# Mutating a minibinder against HesB

Target, the Fe-S cluster assembly protein HesB from Amycolatopsis: MFTITESAAEAINQLTAAQDVQVRGGLRMTLSGLPEDGAALSVEITSHPAPGDDVVDAAGTQVFLARETRVRLADKILDARKDVNGHFTFLVANPQ

Starting binder, 88 residues: MKKLKLKGVAFAFIENPNGDRILVYAKFEDDDGDEWILKFEVDLKTGASIFDAGDIVENEDLKNQLIDFAEELREQALELAKELKEEQ

In silico complex, binder last:
């Protein structure tokens, strides 16, 4: 099961509020990068999920998983850390 | 404790209708001579980035070093983006 920490949920809430999309918006997670280098995780704030996205609801926030990311994120934990400049780093980690 | 030394970094600007980003690709070498790769995208609208900390999460010292580098490289990417916008 894909899990979202309280810190990540709060980060998403702050980001969606800053983008004025807090009602239906969320963090959309996709795979990005060159095929020969492997695909990297990418995040963006969107006003709604894309067709075919899985919607994960946690603590009043939403994460939209693009179809290609579902398998990669199975049983992972989404966490977040805010830096001194107010920017967020999201981390995907294994449970344990 | 292992210590990471930055060996090289590349930035790639990526245009996207939903917001531009910079891909950061950074190579490190540890004290044993092993190579480490940090690859992440910086969303230029929000400054947010993500990386997969997978197996590294069990080594707190190494994880913290990578996060510190990611924060520093993100600020460099944001500064580069600002410079590129000024050349329009």
């Amino acid at each position: 099961m894909f899990t979202i920490t309280e810190s990540a949920a709060e980060a998403i809430n702050q980001l969606t509020a800053a983008q004025d999309v807090q009602v239906r918006g969320g963090l959309r997670m996709t795979l990005s990068g060159l095929p020969e280098d492997g695909a990297a995780l990418s995040v963006e704030i969107t006003s709604h999920p894309a067709p075919g996205d899985d919607v994960v609801d946690a603590a009043g926030t939403q994460v939209f998983l693009a179809r290609e990311t579902r398998v990669r994120l199975a049983d992972k934990i989404l966490d977040a850390r805010k830096d001194v400049n107010g920017h967020f780093t999201f981390l995907v980690a294994n449970p344990q | 404790m292992k210590k990471l030394k930055l060996k090289g970094v590349a930035f790639a600007f990526i245009e996207n209708p939903n917001g531009d980003r910079i891909l950061v690709y950074a190579k490190f070498e540890d004290d044993d001579g092993d190579e480490w790769i940090l690859k992440f995208e910086v969303d230029l609208k929000t400054g947010a980035s993500i990386f997969d900390a997978g197996d590294i999460v069990e080594n707190e010292d190494l994880k913290n070093q990578l996060i510190d580098f990611a924060e520093e490289l993100r600020e460099q990417a944001l500064e580069l983006a600002k410079e590129l916008k000024e050349e329009q």

The binder's fourth strand pairs with the target strand running from F88 to V92. On one side, its first helix meets target R81, D83 and H87; on the other, its second and third strands reach target D37 to E44. Every structure and binding outcome here is a computational prediction, not a measurement.

Each variant mutates the parent, meaning the best binder so far, and is compared with it.

## F51->K

Binder F51 lies against target T89 and L91 and pairs its backbone with F90 and V92. Does F51->K favor or disfavor binding?

It is predicted to disfavor binding strongly, with no reliable placement on the target. A charged lysine probably cannot replace the ring's nonpolar cover over the paired strands.

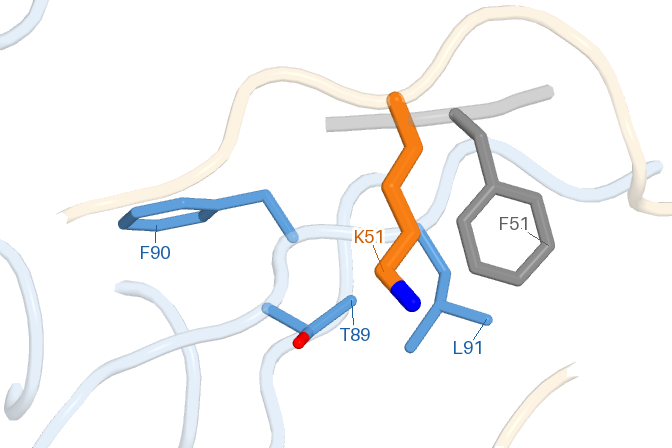
F51->K overlaid on the parent's pose near target T89, F90 and L91, with the old side chain gray, the new one orange and target residues blue. Each close-up shows one of several predicted models, with close polar atoms joined by dashes; the text counts only contacts that most of the models share.

## K39->S + L78->V

Binder K39 hydrogen-bonds to the backbone of target D37 and G38 and rests on A40, while binder L78 grazes target H87. What is the likely effect of shortening both?

Likely a large loss in binding, leaving no dependable complex. Serine may be too short to reach the target loop, though either mutation could be responsible.

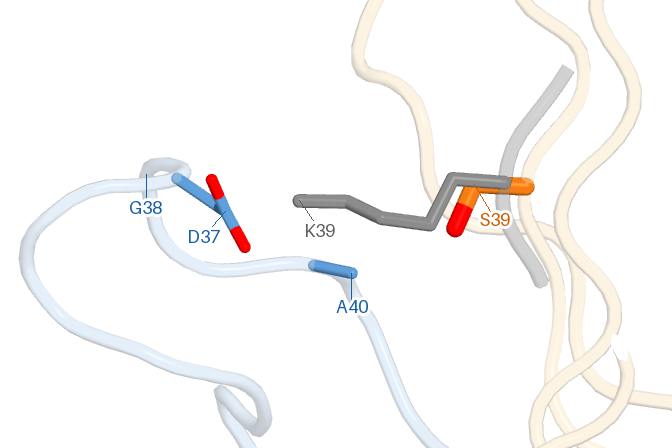
K39->S overlaid on the parent's pose near target D37, G38 and A40.

## G54->F + E71->L

Binder G54 lightly touches target V92 to N94, and binder E71 forms a salt bridge with target R81 and contacts D83. Does this pair of mutations damage the interface?

Yes, binding likely suffers badly, and the binder's position becomes uncertain. Crowding at position 54 and loss of the charge pair are both plausible causes.

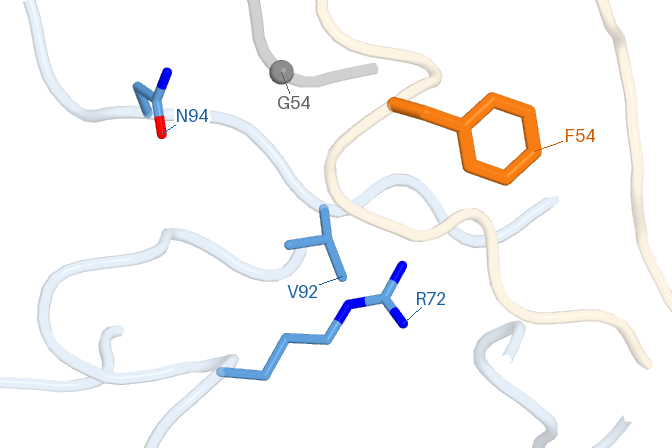
G54->F overlaid on the parent's pose near target R72, V92 and N94.

## R74->Q

Binder R74 forms a salt bridge with target D83, leans on H87, and hydrogen-bonds to T89 and the F88 backbone. Does R74->Q strengthen binding?

Yes, predicted binding improves, and this variant becomes the parent. Glutamine gives up D83 and H87 but keeps both hydrogen bonds. Binder T46, A48 and E75 now pack against target I45, F88 and H87, respectively, suggesting that the shorter side chain lets the surfaces settle together.

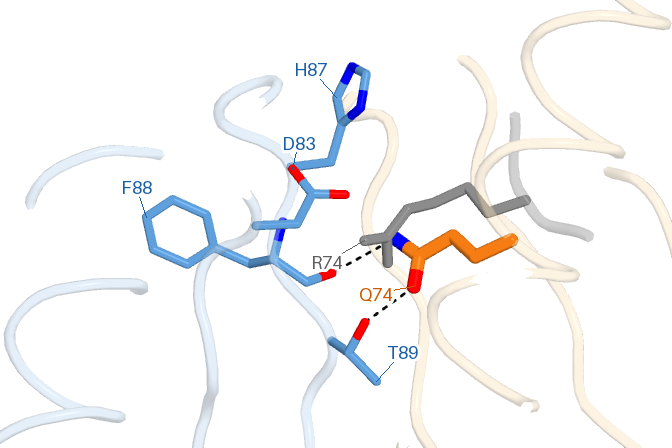
R74->Q with target D83, H87, F88 and T89.

## K39->L

Binder K39 still donates hydrogen bonds to the backbone of target D37 and G38. Is K39->L favorable or unfavorable?

It is predicted to be very unfavorable, with no convincing bound arrangement. Leucine, like serine earlier, lacks the long reach and amino group that seem to hold this loop.

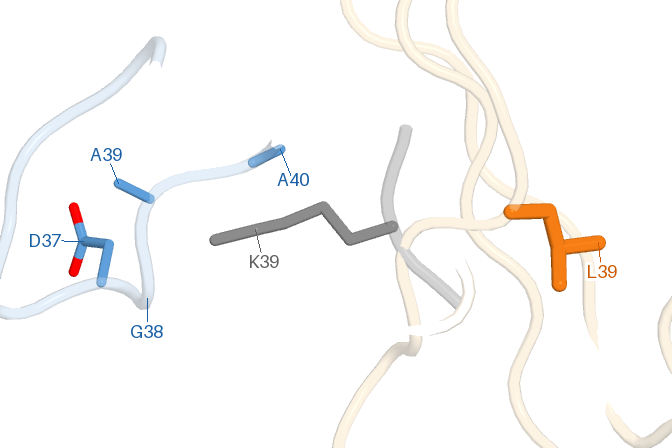
K39->L overlaid on the parent's pose near target D37 to A40.

## G54->Q

In this parent, the backbone of binder G54 hydrogen-bonds to target V92 and N94. What is G54->Q likely to do?

Binding likely falls sharply, and no trustworthy pose emerges. Glycine may allow a backbone shape or close approach that larger residues hinder.

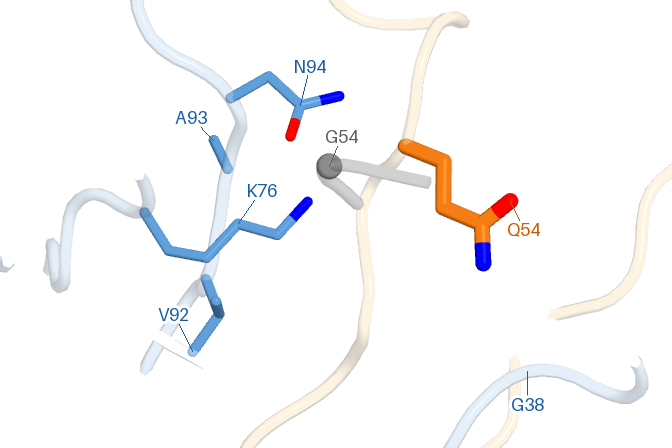
G54->Q with target K76, V92, A93 and N94.

## G54->M + E71->S

Binder G54 bonds to target V92 and N94, while binder E71 pairs with target R81 and touches T89. Do these mutations harm the interface?

Yes, binding likely suffers. M54 reaches target K76 but loses glycine's hydrogen bonds, S71 only brushes R81 and T89, and binder D52 slips off target V92. A side chain can thus be accommodated at 54, though perhaps at a cost that cannot be separated from losing the salt bridge.

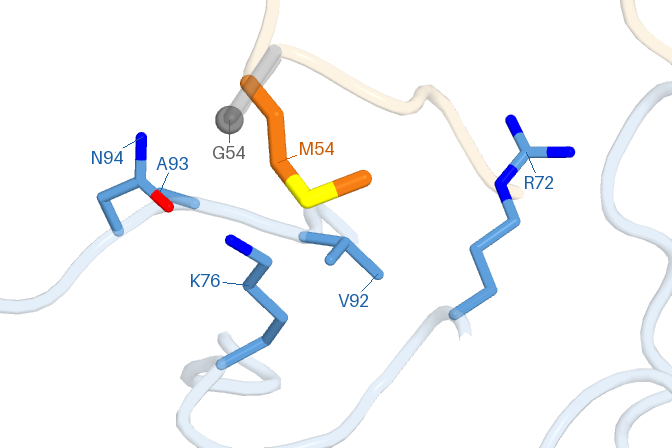
G54->M with target R72, K76 and V92 to N94.

## E71->K

Binder E71 supplies a negative charge to target R81 and contacts T89. Does E71->K tighten binding?

No, predicted binding gets much weaker. Lysine scarcely touches T89, binder I67 and D68 both lose R81, and binder A48 leaves target F88. Repulsion from R81 probably pushes the helix away.

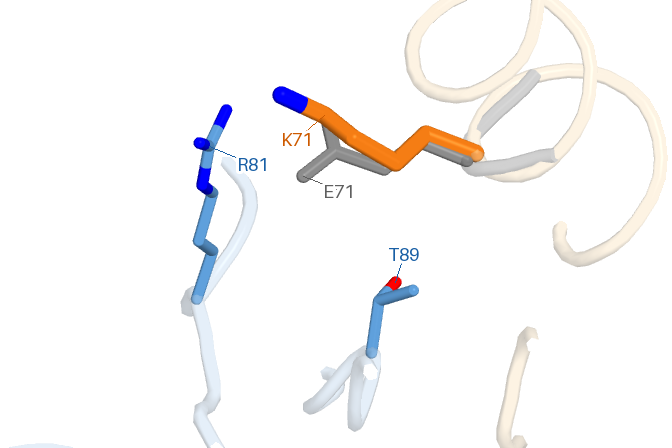
E71->K with target R81 and T89.

## D52->T

Binder D52 forms a salt bridge with target R72 and sits against L41 and V92. Does D52->T help or hinder binding?

It is expected to hinder binding severely, and the complex cannot be modelled with confidence. Threonine suits a strand, but its lack of charge probably leaves R72 without a partner.

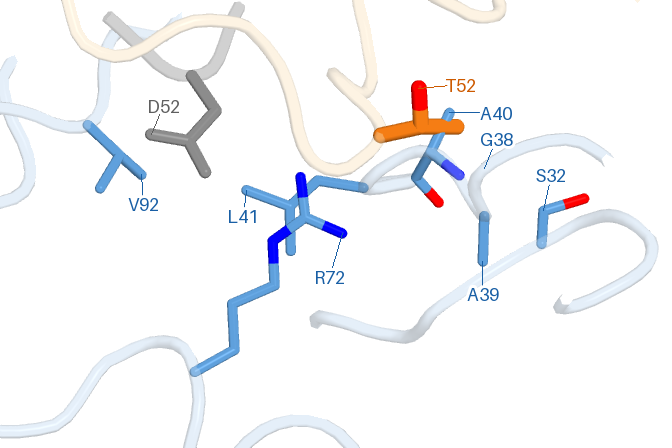
D52->T overlaid on the parent's pose near target L41, R72 and V92.

## A48->V

Binder A48 nestles against target F88 and F90. What effect should A48->V have?

Likely a loss in binding. Valine keeps F90 and reaches target L15 but loses F88, and binder S49 loses its backbone bond to F88. The extra bulk seems to pry open this end of the strand pair.

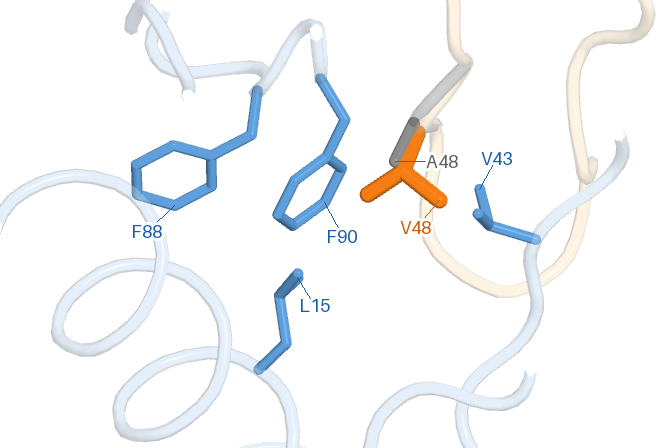
A48->V with target L15, V43, F88 and F90.

## G47->A + S49->L

Binder G47 skims target H87 and F88, and binder S49 pairs its backbone with target F88 and F90. Does enlarging both damage the interface?

Yes, binding likely suffers greatly, with no settled position for the binder. Either larger residue could obstruct the close approach that strand pairing needs.

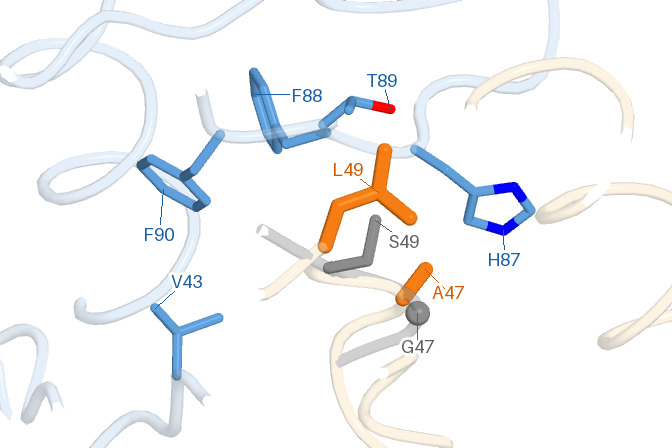
G47->A + S49->L overlaid on the parent's pose near target V43 and H87 to F90.

## E41->V

Binder E41 hydrogen-bonds to target S32 and S42. Does E41->V strengthen binding?

Yes, it is predicted to, and the mutation is carried forward. Valine packs against S42, and binder R21 takes over hydrogen bonding to S32, although binder E75 no longer packs against target H87. A compact, strand-favoring residue may suit this spot better than a charge that is costly to bury.

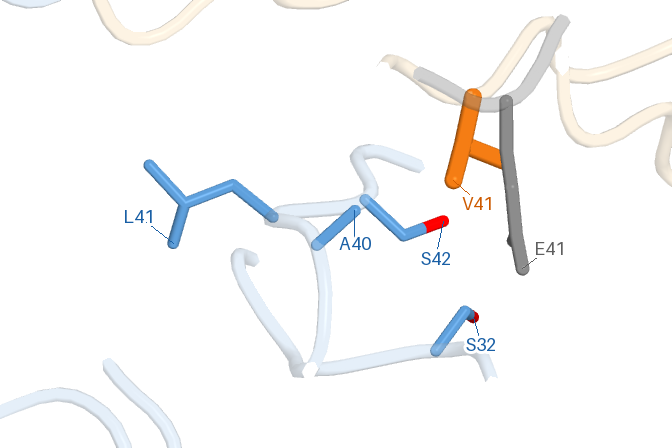
E41->V with target S32, A40, L41 and S42.

## A53->R

Binder A53 makes a backbone hydrogen bond with target V92. Does A53->R favor or disfavor binding?

It strongly disfavors binding in the prediction, which finds no reliable pose. Arginine may crowd the end of the paired strands or be repelled by target R72.

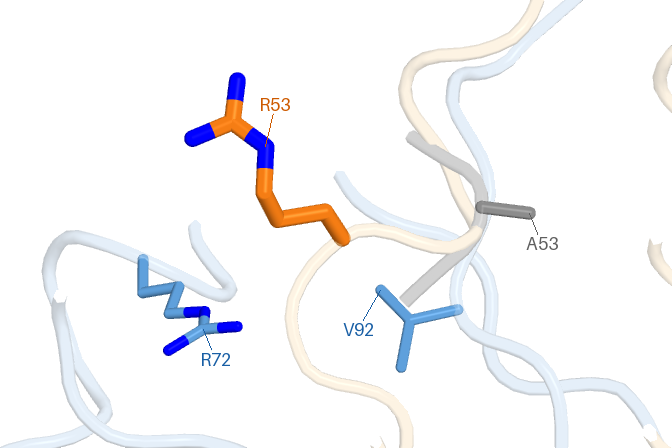
A53->R overlaid on the parent's pose near target R72 and V92.

## F13->Y + F40->Q

Neither binder F13, in the first strand, nor binder F40, in the third, keeps a steady contact with the target. What is the likely effect of making both more polar?

Likely a gain in binding, and this variant is the new parent. Y13 still has no steady contact, and Q40 only grazes target T89. Elsewhere, binder V41 gains target L41, binder F51 gains target T89, and binder G54 pairs its backbone with target N94, while binder I50 loses target V92. The benefit may be an indirect adjustment of the binder's sheet, and neither mutation can be credited alone.

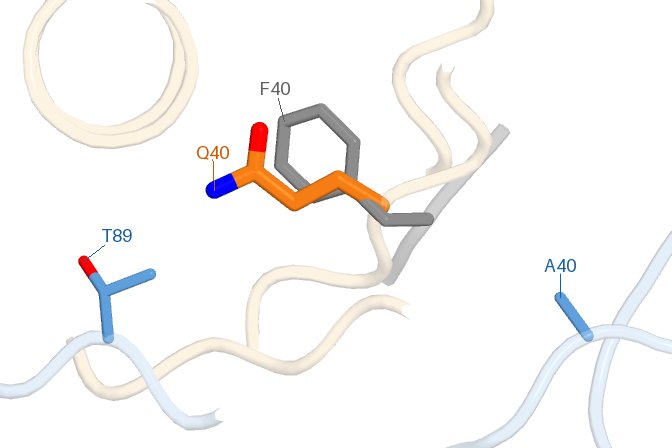
F40->Q with target A40 and T89.

## E58->D

Binder E58, in a loop, just brushes target Q96. Does E58->D damage the interface?

No, binding likely holds, and the parent stays. Aspartate keeps the same charge and the same faint contact, so side-chain length probably matters little here.

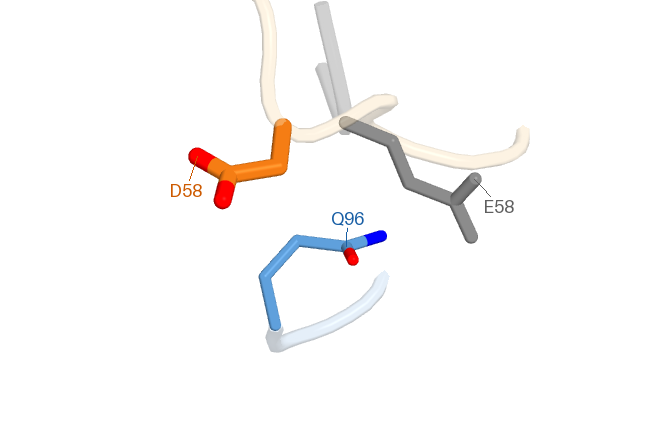
E58->D with target Q96.

## K63->I

Binder K63, in the first helix, forms a salt bridge with target D79. Does K63->I strengthen binding?

No, predicted binding stays about the same, so the mutation is not kept. Isoleucine loses D79 and lightly touches target L91. Binder D52 regains target V92, while binder G54 loses its backbone pairing with target N94. The salt bridge appears dispensable, perhaps because water competes for both charges.

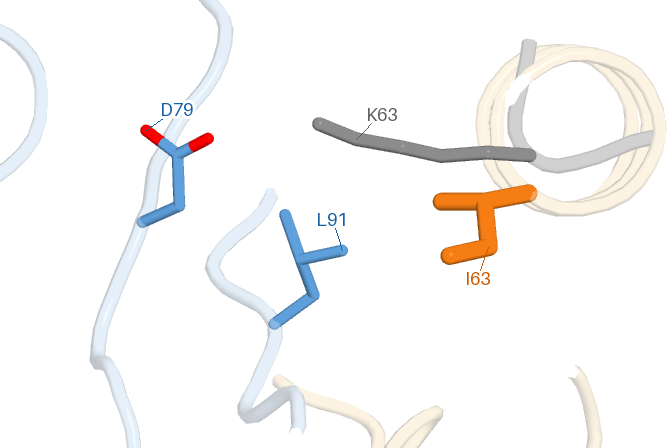
K63->I with target D79 and L91.

## Y25->K + I67->V

Binder Y25 skims target D37, and binder I67 rests on target R81 and L91. Does this pair favor or disfavor binding?

It is predicted to do neither, and the parent remains. K25 forms a salt bridge with D37, and V67 keeps both contacts. However, binder K39 loses its bond to target G38 and binder A48 loses target F88, so gains and losses may cancel.

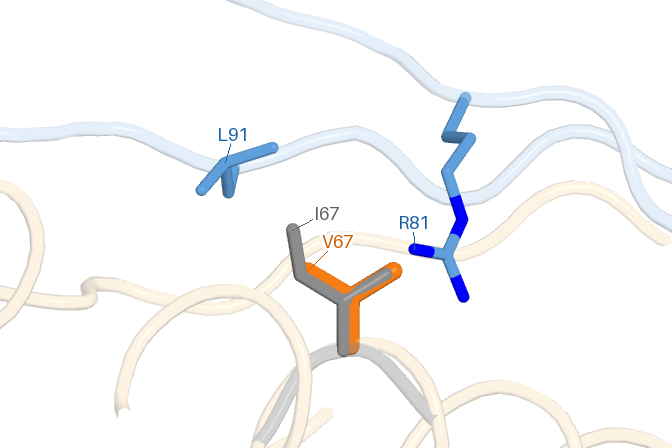
I67->V with target R81 and L91.

## I22->V + Y25->K

Binder I22, in the second strand, has no lasting target contact, and binder Y25 lies at the edge of target D37. What is the likely effect of these mutations?

Likely no real change, and neither is kept. V22 makes no steady contact, and this time K25 only grazes D37, suggesting that its salt bridge is unreliable.

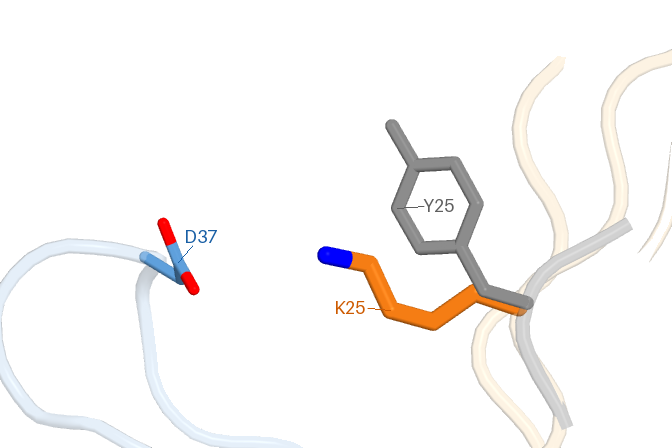
Y25->K with target D37.

## V24->I + E58->D

Binder V24, also in the second strand, has no steady target contact, and binder E58 lightly meets target Q96. Do these mutations harm the interface?

No, binding likely holds, and the parent is unchanged. I24 and D58 behave like the residues they replace, as might be expected of conservative changes outside the main contact area.

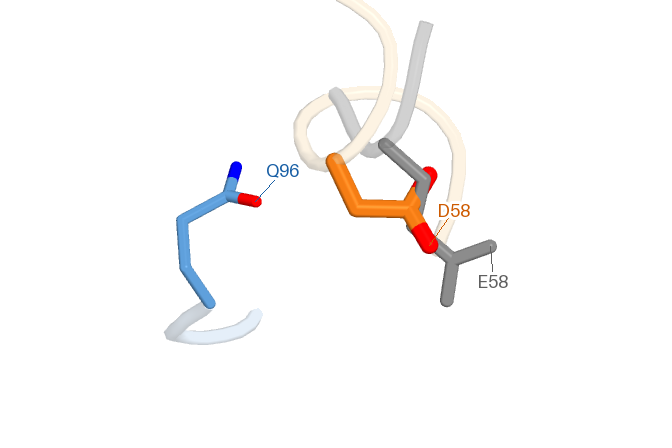
E58->D with target Q96.

## The final design

The best design carries F13->Y + F40->Q + E41->V + R74->Q. It is predicted to bind far better than the start, through a confidently modelled interface.

Final binder: MKKLKLKGVAFAYIENPNGDRILVYAKFEDDDGDEWILKQVVDLKTGASIFDAGDIVENEDLKNQLIDFAEELQEQALELAKELKEEQ

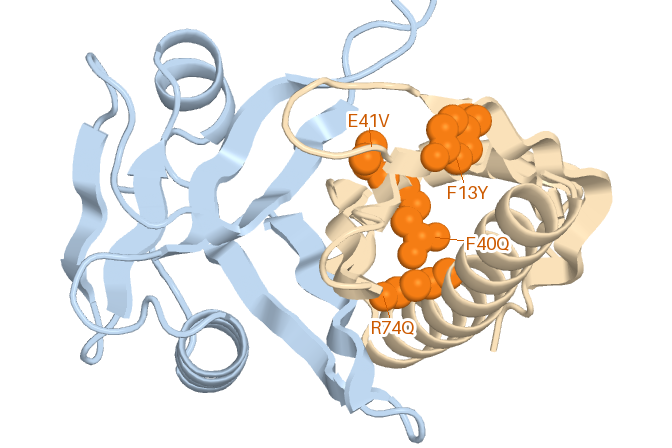
The final complex, with the target pale blue, the binder pale orange and side chains that differ from the start as orange spheres.

## What HesB wants from a binder

The predictions favor close backbone pairing between binder S49 to G54 and target F88 to N94. Nonpolar side chains flank it: binder F51 covers target T89 and L91, and binder I50, never mutated, packs against target L41 to V43 and F90. Small residues are favored at binder 48, 53 and 54, and probably at 47 or 49, which were only changed together.

Around this core, the predictions favor binder K39 for the target's D37 and G38 backbone, and acidic binder residues at 52 and 71, near target R72 and R81. Compact valine is preferred to glutamate at binder 41, and glutamine to arginine at 74, where it keeps the hydrogen bonds to target F88 and T89. Binder Y13 and Q40 are favored as a pair, while positions 25, 58 and 63 appear tolerant.

The changes to avoid, by these predictions, are added bulk along the paired strand, lysine in place of binder F51, removal of the amino group at binder 39, and a positive charge facing target R81.